# Designing a minibinder against a Corynebacterium thioesterase domain-containing protein

Target sequence: MEMDFSKLMELRDRQLTDDELAYLNAHHVEFDSFIGLHFTAFGPEKITATVEADPRHHQPAGQVNGGVFCAIGESMGSYAGYAAAGAPVVGMNNNTDLIRSVTSGTIEAEASPVHLGRRTQIWRIEMKQGGKIVAITTLRTMVMA

Starting minibinder: SMSESIIVRGSSDDEIAALRALAERVQARFNAIPMEGVELTARLDGDELVLEARSPGPPSDPAARNAVFAGFFLAFVVLRQEARRMR

All structures and binding effects here are model predictions, and experiments could show something different.

## Round 1: Arg80→Asn

Q: What does Arg80→Asn do in the binder's second helix?

A: It ranks worse than the starting design, our first reference. Arginine lies against target Leu11 and hydrogen-bonds to the backbone of target Leu11 and Arg14, despite sharing Arg14's charge. The short, polar asparagine only grazes target Arg12, so losing the hold on Leu11 may be the cost. Binder Met86 also leaves target Phe5 and Met9.

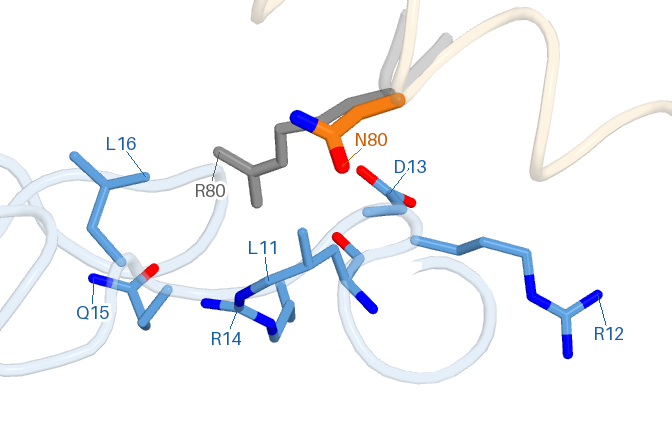
Arg80→Asn near target Leu11, Arg12 and Arg14, with the old side chain gray, the new one orange and target residues blue. These views use one predicted model apiece and draw its polar contacts as dashes; the text goes by what most predictions agree on, which may be fewer bonds.

## Round 2: Leu19→Trp

Q: How does Leu19→Trp fare in the first helix?

A: Predicted binding is reduced. Leucine rests against target Phe5, whereas tryptophan meets target Leu8 and Leu11 instead. Binder Ala18 loses Phe5 too, and binder Asn66 and Arg80 each give up a hydrogen bond to the target backbone. The large ring probably disturbs the surrounding fit.

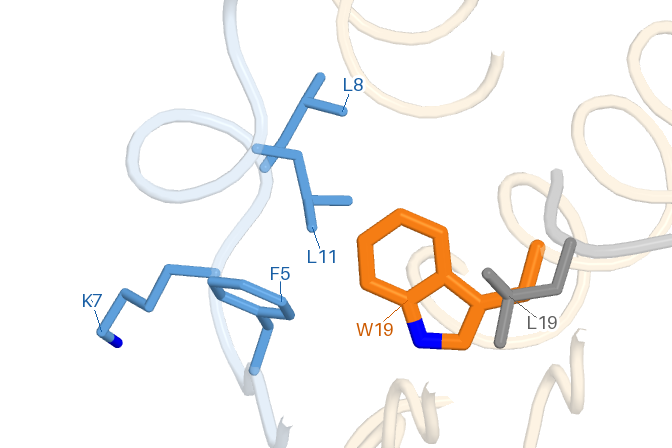
Leu19→Trp with target Phe5, Leu8 and Leu11.

## Round 3: Arg29→Lys

Q: Does Arg29→Lys, in the same helix, make a difference?

A: Predicted binding is essentially unchanged, and the reference stays. Arginine donates a hydrogen bond to the backbone of target Gly86, while lysine keeps the charge but finds no lasting partner. That bond seems to contribute little.

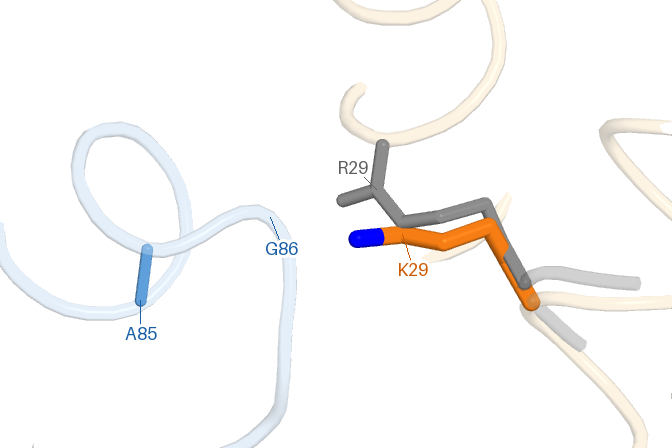
Arg29→Lys beside target Ala85 and Gly86.

## Round 4: Glu15→Trp

Q: What comes of Glu15→Trp in the first helix?

A: This replacement is expected to hurt. Like glutamate, tryptophan touches target Phe5, and it reaches target Ser6 as well. However, binder Arg80 no longer nestles against target Leu11, and binder Met86 loses target Met9. Those losses may outweigh the added surface.

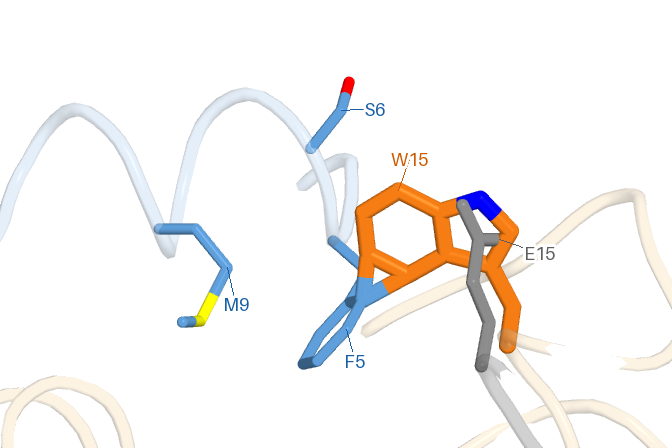
Glu15→Trp with target Phe5, Ser6 and Met9.

## Round 5: Leu22→Asn

Q: And Leu22→Asn, farther along that helix?

A: The design ranks worse. Both side chains merely brush target Leu8, and binder Met86 even gains contact with that residue, so the contacts do not explain the result. A polar asparagine may simply support the helix less well than leucine.

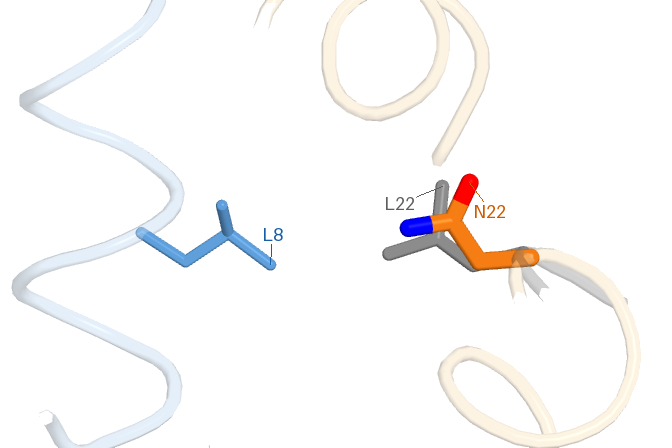
Leu22→Asn near target Leu8.

## Round 6: Arg9→Met

Q: What happens with Arg9→Met in the binder's first strand?

A: Predicted binding is reduced. The backbone hydrogen bonds to target Met3 and Phe5 survive, but neutral methionine cannot form arginine's salt bridge with target Glu2. The missing charge pair is the likely cause.

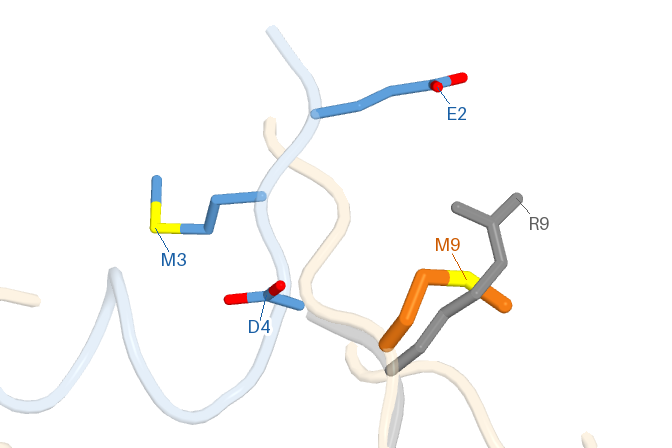
Arg9→Met alongside target Glu2, Met3 and Asp4.

## Round 7: Glu15→Met

Q: How does the first helix take Glu15→Met?

A: It ranks worse than the reference. Methionine keeps glutamate's contact with target Phe5, while binder Met86 loses target Phe5 and Met9. As with tryptophan, a more hydrophobic side chain brings no advantage here, even beside an aromatic ring.

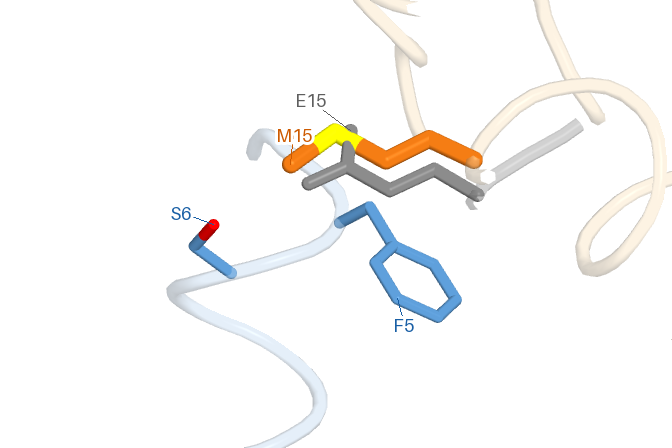
Glu15→Met near target Phe5 and Ser6.

## Round 8: Arg80→Phe

Q: What is the effect of Arg80→Phe in the second helix?

A: It is expected to hurt. Phenylalanine trades arginine's hydrogen bonds to the target backbone for broad contact with target Met3, Leu8, Leu11 and Arg14. Binder Val8 picks up target Phe5, but binder Met86 loses both Phe5 and Met9. The rigid ring may be too bulky to fit without shifting its neighbours.

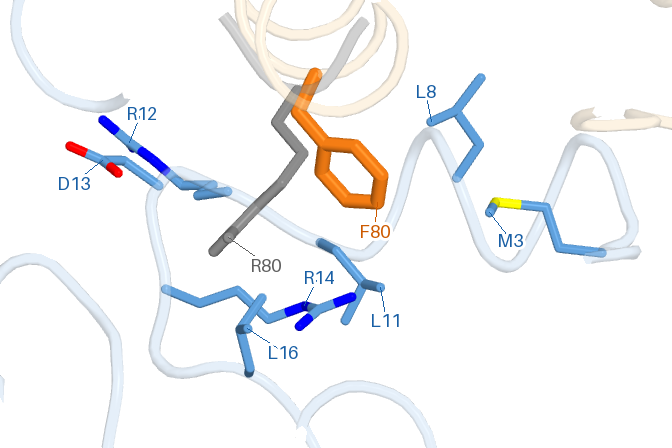
Arg80→Phe among target Met3, Leu8, Leu11 and Arg14.

## Round 9: Phe69→His

Q: Where does Phe69→His, earlier in the second helix, leave the design?

A: Predicted binding is improved, and this becomes the reference. Phenylalanine touches target Leu24, His27, His28 and Tyr79. Histidine lets go of Leu24 and Tyr79 but stays against both target histidines and hydrogen-bonds to their backbone. A ring with polar nitrogens seems to suit this loop, whose backbone offers partners that phenylalanine cannot use.

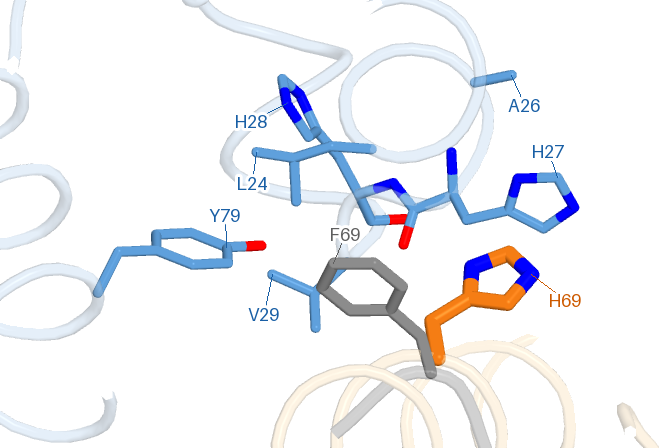
Phe69→His with target Leu24, His27, His28 and Tyr79.

## Round 10: Asn31→Asp

Q: With His69 in the binder, what does Asn31→Asp do in the first helix?

A: The design ranks about level with the reference, and the replacement is not carried forward. Neither side chain has a stable contact with the target, which probably explains why the added negative charge matters so little.

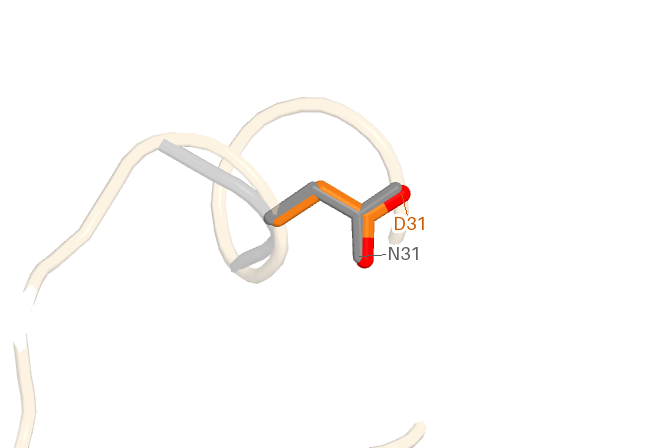
Asn31→Asp, with no target residue close enough to be drawn.

## Round 11: Ala83→His

Q: How does Ala83→His play out near the end of the second helix?

A: It ranks worse. Alanine sits against target Leu8 and Arg12, with a hydrogen bond from its backbone to Arg12. Histidine gives up Arg12, touches target Leu8 and Met9, and bonds to Leu8's backbone. Binder Met86 loses target Phe5 and Met9, although binder Phe76 and Arg80 find new partners. A small side chain plausibly lets the helix sit closer.

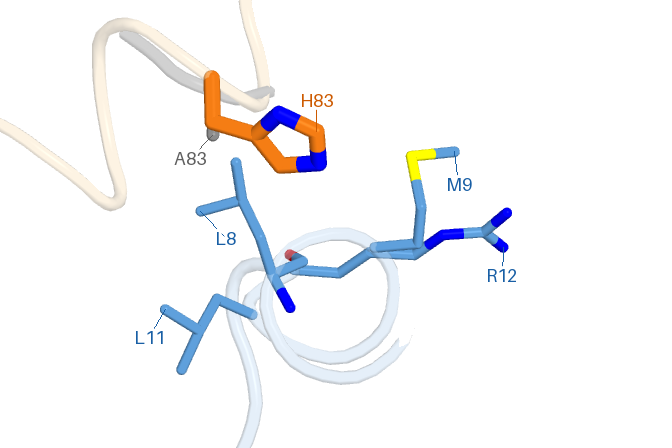
Ala83→His with target Leu8, Met9 and Arg12.

## Round 12: Phe73→Met

Q: What follows from Phe73→Met in the middle of that helix?

A: Predicted binding is reduced. Phenylalanine fills a site formed by target Leu24, Phe42, Tyr79 and Tyr82, of which methionine reaches only Leu24 and Tyr79. Binder Pro34, Met35 and Leu74 also lose target Met144, Pro88 and Gly86, respectively. This largely aromatic site appears to favor a broad, flat ring over a flexible chain.

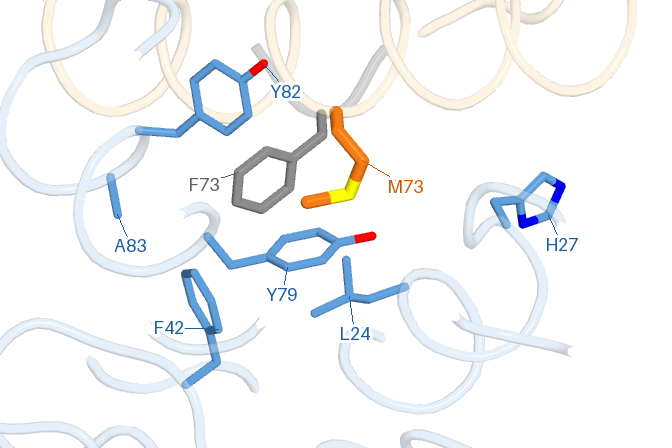
Phe73→Met among target Leu24, Phe42, Tyr79 and Tyr82.

## Round 13: Phe72→Ala

Q: What about Phe72→Ala, one position earlier?

A: The replacement is expected to hurt. Phenylalanine spans target Met1 and Tyr23, while alanine hardly reaches Tyr23. Binder Phe76 exchanges target Leu11 for Glu20, and binder Glu4 gains a hydrogen bond to target His27. These adjustments apparently cannot make up for the missing ring.

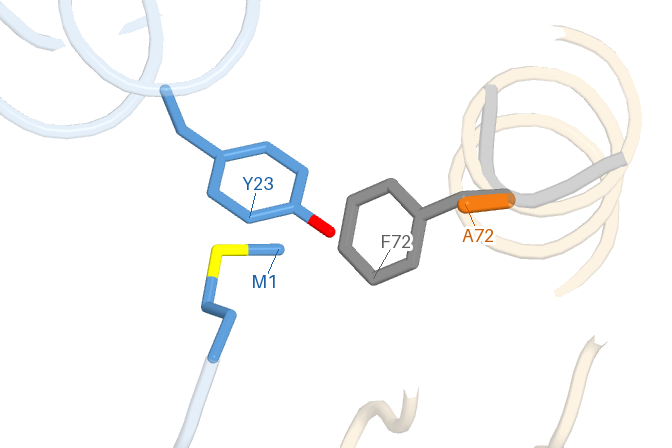
Phe72→Ala with target Met1 and Tyr23.

## Round 14: Glu4→Trp

Q: How does Glu4→Trp fare in the first strand?

A: It ranks worse. Glutamate hydrogen-bonds to target Tyr23, whereas tryptophan leans on target His27 without that bond. The salt bridge between binder Arg9 and target Glu2 also disappears. Polar pairing seems more useful here than added bulk.

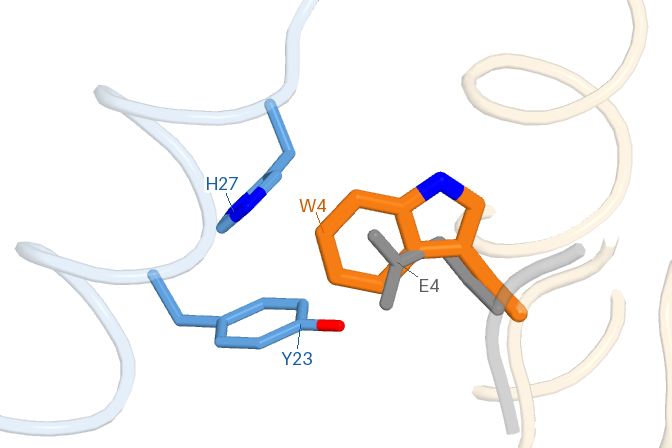
Glu4→Trp beside target Tyr23 and His27.

## Round 15: Val8→Phe

Q: What does Val8→Phe do in the same strand?

A: Predicted binding is sharply reduced. Both side chains touch target Met3 and Leu8, but target Met1 loses its backbone hydrogen bond with binder Ser5 and its contacts with binder Phe72 and Phe76. Binder Ile6 picks up Met1 and binder Leu22 meets Leu8, while binder Glu48 ends up near the like-charged target Glu2. The larger ring probably pushes the target's N-terminal strand out of position.

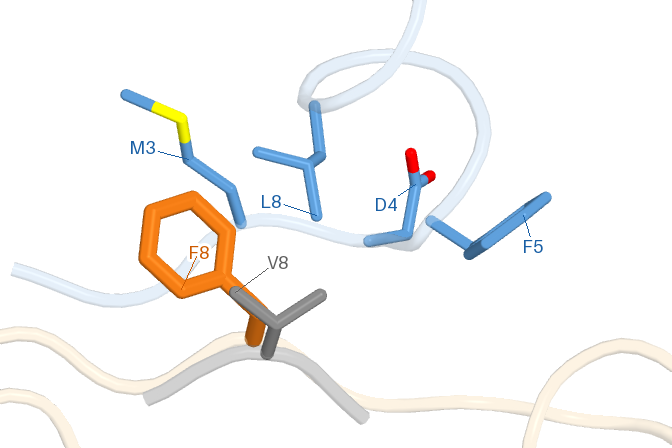
Val8→Phe with target Met3, Phe5 and Leu8.

## Round 16: Val78→Tyr

Q: What is the result of Val78→Tyr in the second helix?

A: The design ranks worse. Tyrosine makes fuller contact with target Gly86 than valine's glancing one, and binder Ile33 reaches target Ala145. However, binder Leu74 loses Gly86, and binder Pro34 and Met35 lose target Met144 and Pro88. The ring may wedge these neighbours away from the target.

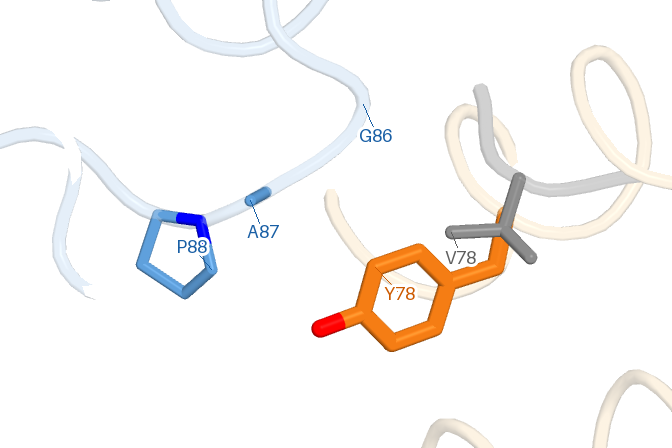
Val78→Tyr near target Gly86, Ala87 and Pro88.

## Round 17: Glu15→Val

Q: How does Glu15→Val compare in the first helix?

A: It ranks far worse than the reference. Valine retains the contact with target Phe5, and binder Phe76 loses target Leu11, which hardly explains so large a drop. Tryptophan, methionine and valine all remove a charge that may stabilize the binder's helix, and valine's branched shape is also poorly suited to helices.

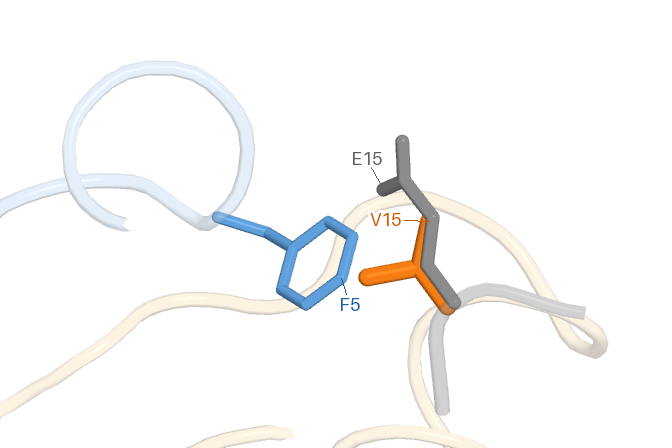
Glu15→Val next to target Phe5.

## Round 18: Arg80→Leu

Q: What happens with Arg80→Leu in the second helix?

A: Predicted binding is greatly improved, making this the new reference. Leucine keeps the contact with target Leu11 while giving up arginine's hydrogen bonds to the backbone of target Leu11 and Arg14. Binder Glu4 gains a hydrogen bond to target His27, binder Leu74 shifts from target Gly86 to Tyr82, binder Val78 settles against Gly86, and binder Met86 loses target Met9.

Leucine plausibly supplies the hydrophobic surface that asparagine lacks, without phenylalanine's bulk or a positive charge near target Arg12 and Arg14. The comparison is imperfect, since those replacements are made before the binder has His69.

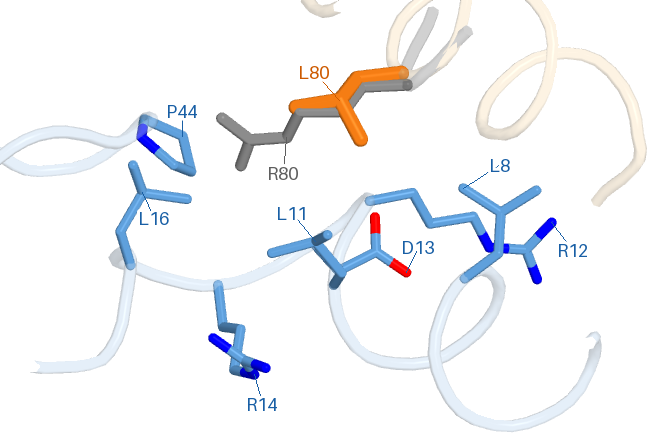
Arg80→Leu with target Leu8, Leu11, Arg12 and Arg14.

## The final design: Phe69→His/Arg80→Leu

The best design overall carries Phe69→His/Arg80→Leu. It ranks far better than the start, and its interface is predicted with confidence.

Final minibinder: SMSESIIVRGSSDDEIAALRALAERVQARFNAIPMEGVELTARLDGDELVLEARSPGPPSDPAARNAVHAGFFLAFVVLLQEARRMR

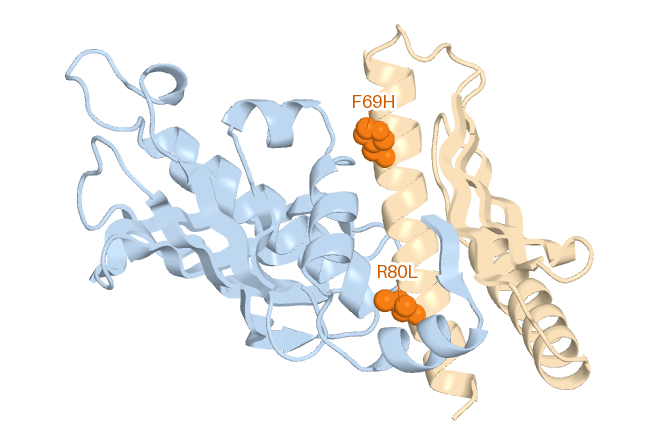
The whole final complex, with the target pale blue, the binder pale orange and the side chains that differ from the start as orange spheres.

## What this target wants from a binder

The predictions favor a binder strand that pairs with the target's N-terminus, using the backbone of binder Ser5, Ile7 and Arg9. Along it, they prefer a compact valine at position 8 and a glutamate at 4 that can hydrogen-bond to target Tyr23 and His27. Arginine ranks above methionine at 9, although its salt bridge is not a steady feature of the final model.

The binder's second helix carries much of the remaining interface. It does best with a polar histidine ring at 69 for the target's His27–His28 backbone, phenylalanine at 72 against target Met1 and Tyr23, and phenylalanine at 73 in the target's aromatic site. Farther along, a medium-sized aliphatic side chain at 80 suits target Leu11, and a small alanine fits at 83.

In the first helix, the predictions favor keeping Glu15 and Leu19 beside target Phe5, along with Leu22, while conservative replacements at binder positions 29 and 31 matter little. They argue against hydrophobic replacements at 15, against giving up the rings at 72 and 73, and against large rings at binder positions 4, 8, 19, 78, 80 and 83, where new contacts tend to come at the expense of existing ones.